User: The target is endoribonuclease YbeY from Eubacteriales: MTLFIENELEEAVPEEVRAWMEASVQAVCDYVECPYDYEVGITVTDNAGIRELNLEHRGKDTPTDVLSFPMTAYPEPGDFALLEEDTEAFNPDTGELVLGDMVLSLEKAKEQAEDYGHSLEREVSFLVVHSMLHLFGYDHEEPRQEERMLQAQKEVLARMGVGR
The starting antibody Fv, numbered sequentially along each chain, is: VH: EVQLVESGGGLVQPGRSLRLSCTTSGFTFGISIMSWFRQAPGKGLEWVGFILLDVIDETAEYAAFVKGRFTISRDDSRSIAYLQMTSLKPEDTAVYYCSRKPYLDNEKDYWGQGTLVTVSS VL: DILMTQTPLSLSVTPGQPASISCKSSQSRKKKNGNNKYYWYLQKPGQSPQLLIYENTIPASGVPERFSGSGSGTDFTLKIRRVEAEDVGVYYCMQHRGGEYTFGQGTKVEIK

The two are predicted to dock like this:
Amino acid sequence: MTLFIENELEEAVPEEVRAWMEASVQAVCDYVECPYDYEVGITVTDNAGIRELNLEHRGKDTPTDVLSFPMTAYPEPGDFALLEEDTEAFNPDTGELVLGDMVLSLEKAKEQAEDYGHSLEREVSFLVVHSMLHLFGYDHEEPRQEERMLQAQKEVLARMGVGR
Amino acid sequence: EVQLVESGGGLVQPGRSLRLSCTTSGFTFGISIMSWFRQAPGKGLEWVGFILLDVIDETAEYAAFVKGRFTISRDDSRSIAYLQMTSLKPEDTAVYYCSRKPYLDNEKDYWGQGTLVTVSS
Amino acid sequence: DILMTQTPLSLSVTPGQPASISCKSSQSRKKKNGNNKYYWYLQKPGQSPQLLIYENTIPASGVPERFSGSGSGTDFTLKIRRVEAEDVGVYYCMQHRGGEYTFGQGTKVEIK
């Protein structure tokens, strides 16, 4: 597993936050039973930074908590059956599966944790898990997709010991 | 199309109980925070409470004036939010609105049309 | 306890003229940070409330550019650059702080 964390904040991303993000990435990959070594990027930013990206990529001029940029389209969520023939899905130097990237507003995560009375660990873990499931082709546009994704999020957080 | 439809309102005697339902469609219910507000006739808006997502903890929070008397719950399989009201007082007479509050990357809330609860002998 | 005070409580405006609504919040003595989020709602006659401005200055989807929010701390303002007939109704400010929501008492806007 290769996790790239890019920090756009003036202060360093706290080591405990880095650990929560790494644990969340690993937990989702274990849950979907990803058969490959993989790489994924997380950009940590603030509300202003994510607002610019949200406008550019989704046409919405507002902050959000997390944006997901999948590298690969899956036939079904977590279906790896056809990837062995997709050479563009893999990093040619490392052989790792390129999952994609996410952008997380740590400012928004802190606000949401306070607003709803739970720990920053729980909020960061929820957001990273949610984004990772999107990178594996989960979606919530239709009722069956919604039910599947919500169940996966619940199970991943429970396995991590933060979903209580 | 997004819809929120409150039901279960009506005339009820003081001290009695009533359960309101908010039936929803057209949005992802399971990642939405569901909220209740009220408006007494000719008065302003008041927040009643909210309930978090099941995946997060399904914890509910309440305004002080209803705490211990009202309970918010949700049924994600049916996309319905509930407001259970007990020990009703004349001061609880209001139009009750349910509202979807964005949690994830949603930036717009939606409100139902409301249901009238009248608490009177 | 947070109190939200709106001024004026009633406003009669000639079409095409500007309008300004002020909202002041009391600060809780027990709250330790300035993580306040301010919202503006419009309730048109016979309708449920609709969101105009959220998180202080950000217009909600589909809200005309003539609406703007400003302010900081405990004082914030909704401005309507050019009032139109469809803007009549009751305007509410709302504060979200520490899991609690508190509305102002409302400002009725009418066309004269």
All structures and binding outcomes here are predictions, with no measured affinities behind them.

The first design is HC Y103S/L104M with LC I58P. What do those residues touch, and how does it fare?

Model: In CDR-H3, HC Tyr103 packs against target Tyr116 and Phe126 and hydrogen-bonds to Glu123, while HC Leu104 meets Phe126 and His130. LC Ile58 lies against Arg51, Thr62 and Pro63. The design is predicted to weaken binding greatly. No reliable pose emerges, though losing the tyrosine ring is a plausible cause.

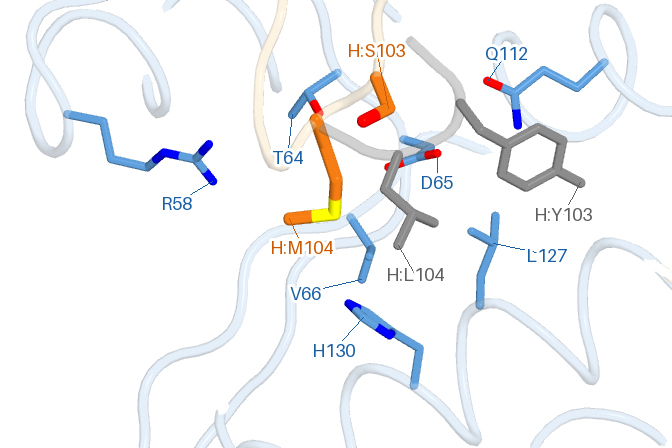
HC Y103S/L104M near target Asp65, Gln112 and His130, with old side chains gray, new ones orange and target residues blue. In every panel, a dashed line is a polar contact in that particular model; the description keeps to bonds found in a majority of the models.

User: What about HC D57E/D105L with LC N33D?

Model: HC Asp57 grazes target Arg122 and Arg164, HC Asp105 forms a salt bridge with Arg58, and LC Asn33 hydrogen-bonds to Glu114. The design is inferior by the score. Its pose is uncertain, but an aspartate facing Glu114 could be repelled.

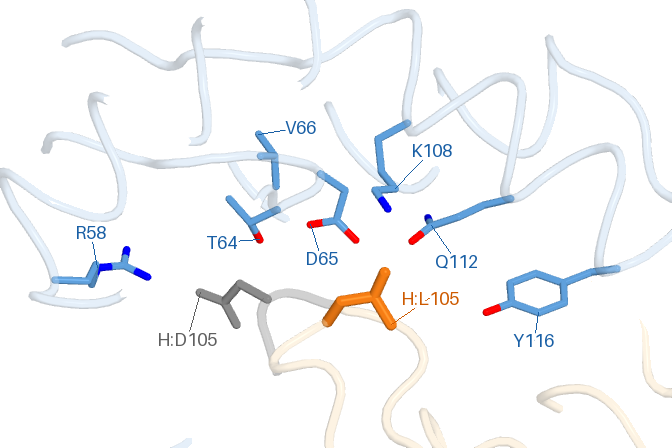
HC D105L near target Arg58 and Asp65.

User: And HC I33A/L104N?

Model: HC Ile33, in CDR-H1, rests on target Tyr116, and HC Leu104 on Phe126 and His130. The pair is predicted to be very harmful. There is no dependable pose; reduced hydrophobic packing may be responsible, but neither mutation is isolated.

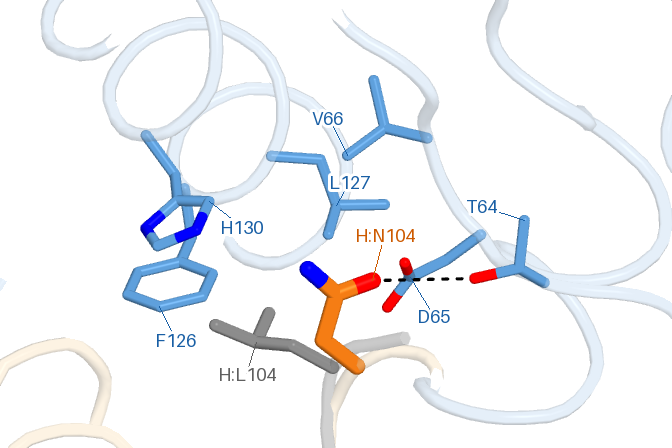
HC L104N near target Phe126 and His130.

User: How does HC Y103H/D105N do?

Model: It replaces the tyrosine reaching target Tyr116, Glu123 and Phe126 and the aspartate paired with Arg58. It is far inferior by the score. The complex cannot be modelled confidently, though histidine may be too short to do the tyrosine's job.

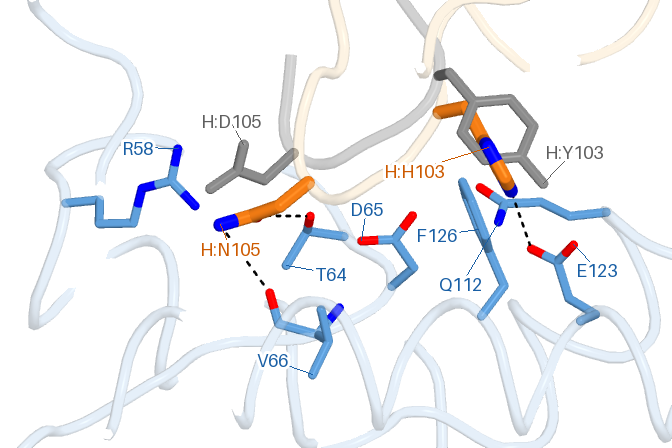
HC Y103H/D105N near target Arg58, Glu123 and Phe126.

User: Next is HC I31N/I56L with LC G98L.

Model: HC Ile31 touches target His140. HC Ile56 packs on His118 and Phe126, its backbone hydrogen-bonding to Arg122, and LC Gly98 skims Asp115. The design is predicted to strengthen binding and becomes the baseline. HC Asn31 makes only light contact, HC Leu56 meets His118 and Arg122, and LC Leu98 gains packing on Glu114. That added surface may help, although CDR-H1 loses hydrogen bonds to His140 and Glu146.

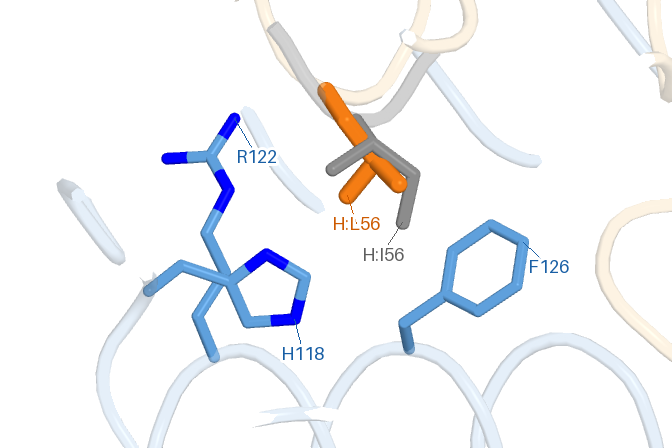
HC I56L beside target His118, Arg122 and Phe126.

User: What happens with HC L52N/D57G/D105E?

Model: In CDR-H2, HC Leu52 leans on target Tyr116, and HC Asp57 now pairs with Arg122. HC Asp105 no longer has a stable partner. The combination is superior by the score and is carried forward. HC Asn52 hydrogen-bonds to His118 and the Tyr116 backbone, while HC Gly57 and Glu105 contribute little contact. The amide seems suited to this target loop, and extra packing on Phe126, Leu150 and Leu157 may help offset lost salt bridges to Arg122 and Lys154.

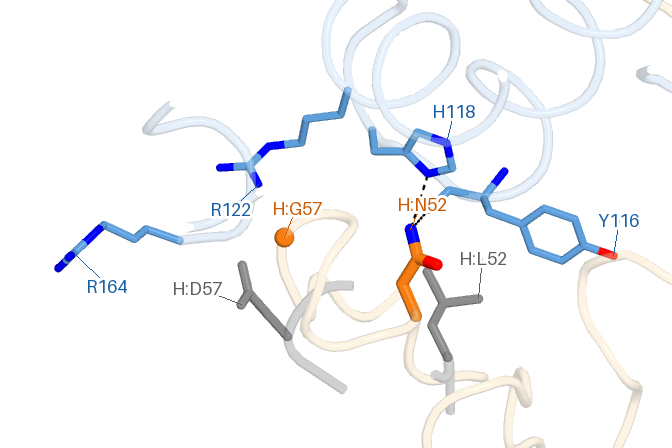
HC L52N/D57G near target Tyr116, His118 and Arg122.

User: And HC L104S with LC Y54T?

Model: HC Leu104 sits against target Phe126 and His130, and framework LC Tyr54 brushes Thr62. The pair is predicted to be harmless but no better, so the baseline stays. Neither new residue holds a contact, suggesting that the leucine's packing is dispensable in this setting.

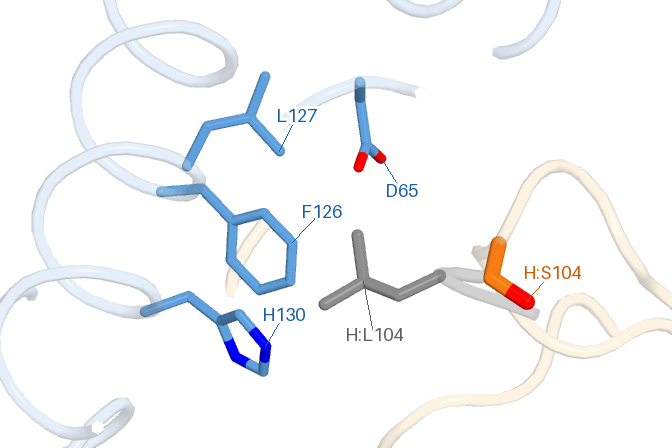
HC L104S near target Phe126 and His130.

User: What does HC Y103K/E105T do?

Model: HC Tyr103 now touches target Gln112, Tyr116 and Phe126 and hydrogen-bonds to His118 and Glu123; HC Glu105 has no lasting contact. A large weakening of binding is predicted. HC Lys103 forms salt bridges with Asp65 and Glu123 and keeps Phe126, while HC Thr105 finds no partner. Charge pairing apparently cannot replace the ring and hydroxyl.

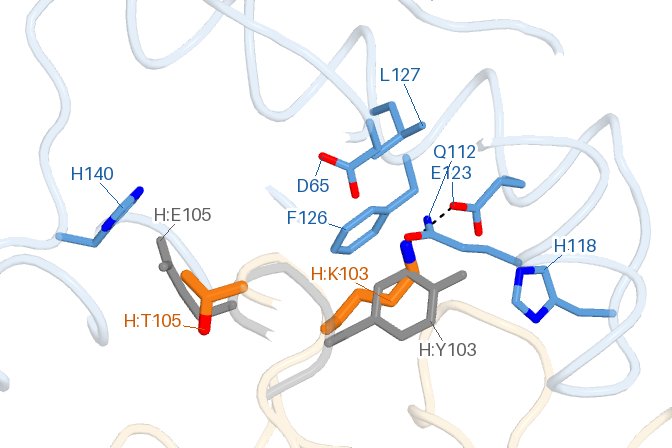
HC Y103K/E105T near target Asp65, Glu123 and Phe126.

User: How about HC N31R/I33T/T59S?

Model: HC Asn31 now hydrogen-bonds to target Glu146, HC Ile33 packs on Tyr116, and HC Thr59 hydrogen-bonds to the Gly117 backbone. By the score, this design is far inferior. HC Arg31 gains a salt bridge with Glu146 and the other two keep their partners, so the contacts offer no clear explanation. Threonine may cover Tyr116 less well than isoleucine.

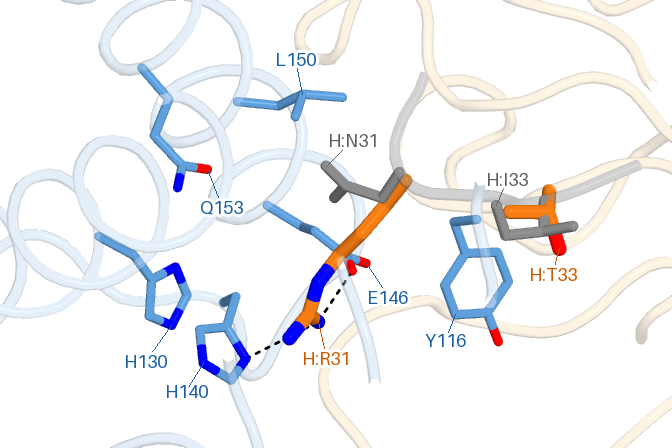
HC N31R/I33T near target Tyr116, His140 and Glu146.

User: And HC E107A with LC G99D?

Model: HC Glu107 forms a salt bridge with target Lys60, and LC Gly99 lies at the edge of Glu114 and Asp115. These mutations are predicted to be harmful. HC Ala107 loses the bridge, and LC Asp99 brings negative charge near Asp115; either could be costly.

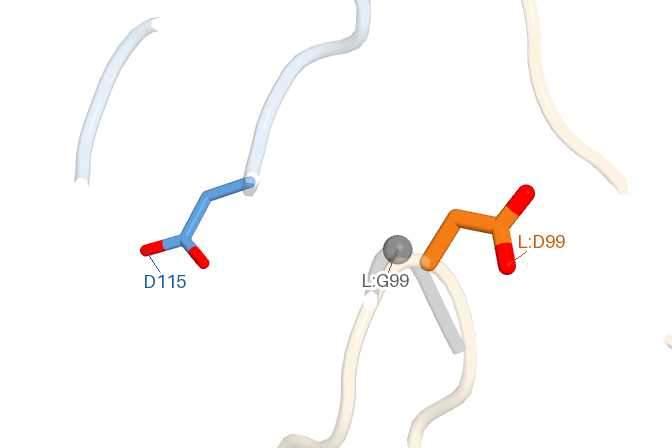
LC G99D beside target Asp115.

User: What about HC T28V/N31A?

Model: Both CDR-H1 residues hydrogen-bond to target Glu146, and HC Thr28 also packs on it and Leu150. Predicted binding is essentially unchanged, and the baseline stands. HC Val28 packs on Glu146, Glu147 and Leu150, HC Ala31 makes faint contact, and HC Asp54 regains its bridge to Lys154. The hydrogen bonds look replaceable.

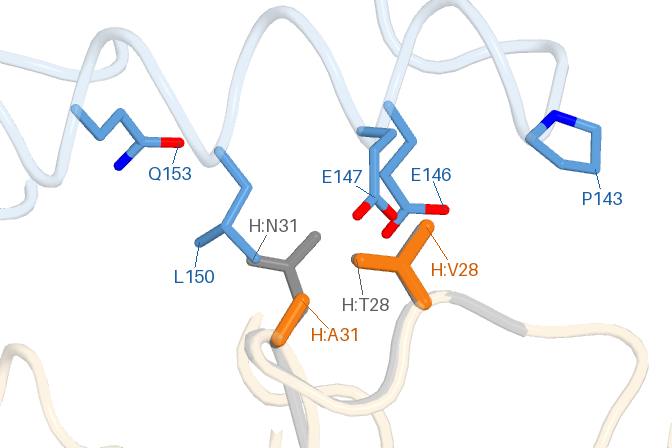
HC T28V/N31A near target Glu146, Glu147 and Leu150.

User: Next comes HC N52P/G57W with LC G34N.

Model: HC Asn52 bonds to target His118 and the Tyr116 backbone, while HC Gly57 and LC Gly34 just reach Arg122 and Glu114, respectively. The design is predicted to weaken binding sharply. No trustworthy pose results. Proline cannot supply the amide's hydrogen bonds, and either it or the bulky tryptophan might distort CDR-H2.

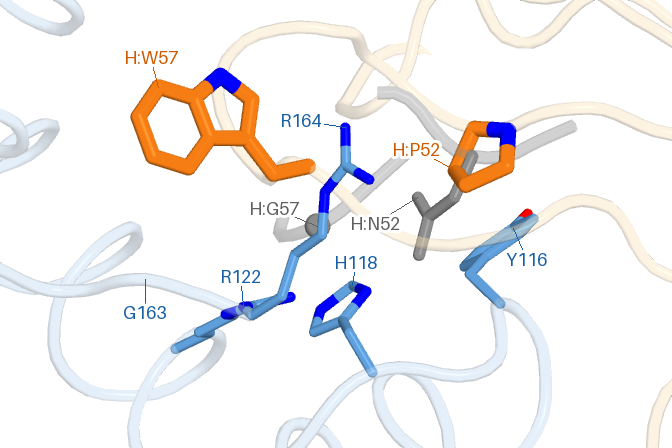
HC N52P/G57W near target Tyr116, His118 and Arg122.

User: How does HC F50W/L104A compare?

Model: HC Phe50 packs against target Tyr116, and HC Leu104 against Phe126 and His130. The pair is much inferior by the score. HC Trp50 still meets Tyr116, and HC Ala104 keeps Phe126 and adds a backbone hydrogen bond to Asp65. Since serine was tolerated at HC 104, crowding by tryptophan is the likelier cause, though unproven.

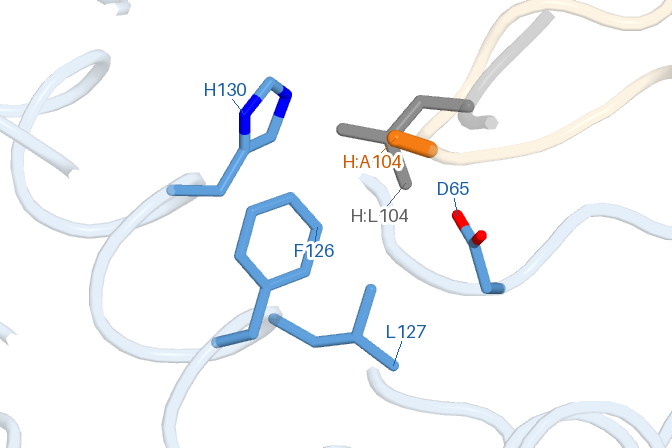
HC L104A near target Asp65, Phe126 and His130.

User: And HC V55I with LC G99T?

Model: HC Val55 nestles against target Phe126, Lys154 and Leu157, while LC Gly99 skirts Glu114 and Asp115. The pair is predicted to be helpful and forms the new baseline. HC Ile55 keeps the same partners, and LC Thr99 reaches Tyr116. Fuller packing at either site may outweigh the contacts lost by HC Leu53 and Thr59.

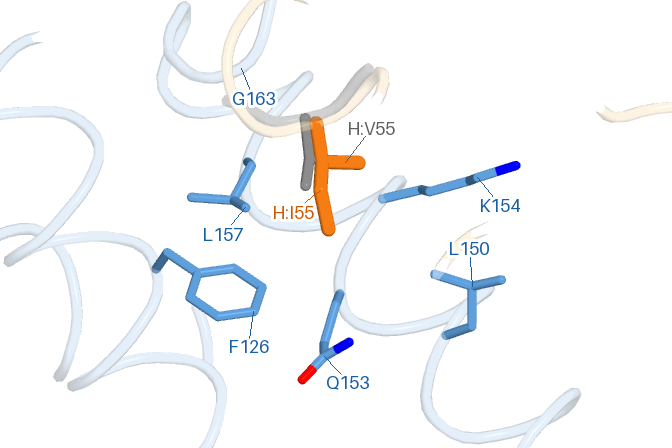
HC V55I beside target Phe126, Lys154 and Leu157.

User: What about LC G34I/Y101R?

Model: LC Gly34 has no persistent contact, and LC Tyr101, in CDR-L3, only grazes target Tyr116. This design is predicted to strengthen binding and is kept. LC Arg101 forms a salt bridge with Asp115 and hydrogen-bonds to its backbone, while LC Ile34 finds no partner. HC Lys101 gains packing on Tyr116, although the Lys60 bridge and a hydrogen bond to Glu114 disappear. Matching the acidic patch with arginine probably explains the gain.

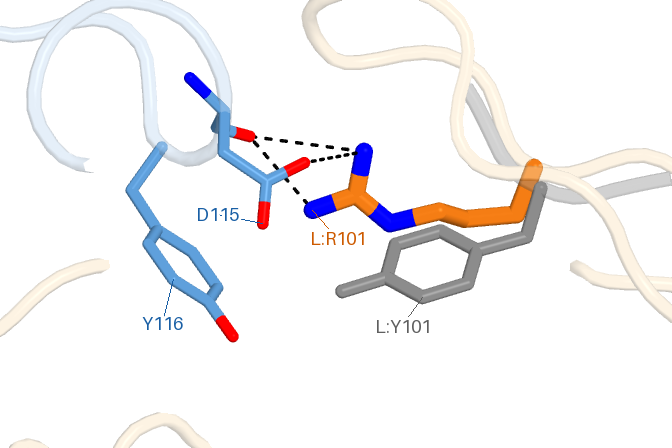
LC Y101R beside target Asp115 and Tyr116.

User: Which design is best overall, and what does this target want?

Model: That last one is far superior to the start by the score, with a confidently predicted interface. It carries HC I31N/L52N/V55I/I56L/D57G/D105E and LC G34I/G98L/G99T/Y101R: VH: EVQLVESGGGLVQPGRSLRLSCTTSGFTFGNSIMSWFRQAPGKGLEWVGFINLDILGETAEYAAFVKGRFTISRDDSRSIAYLQMTSLKPEDTAVYYCSRKPYLENEKDYWGQGTLVTVSS VL: DILMTQTPLSLSVTPGQPASISCKSSQSRKKKNINNKYYWYLQKPGQSPQLLIYENTIPASGVPERFSGSGSGTDFTLKIRRVEAEDVGVYYCMQHRLTERTFGQGTKVEIK

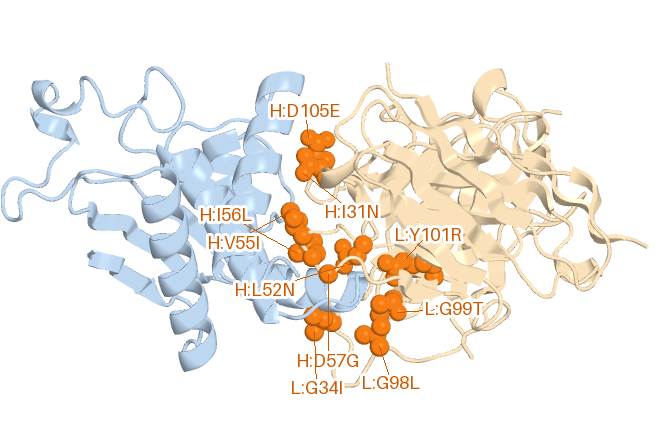
The final complex, with the target pale blue, the binder pale orange and mutated side chains as orange spheres.

The predictions favor surrounding target Tyr116, His118 and Phe126: tyrosine at HC 103, isoleucine and phenylalanine at HC 33 and 50, a hydrogen-bonding asparagine at HC 52, and aliphatic side chains at HC 55 and 56. Around acidic Glu114 and Asp115, they favor arginine at LC 101 and uncharged packing residues at LC 98 and 99. HC 28, 31 and 104 tolerate some substitutions.

They disfavor replacing HC Tyr103, shrinking HC Ile33, enlarging HC Phe50, putting proline at HC 52, and adding aspartates near the acidic patch. Because every design combines mutations, these individual preferences remain inferences.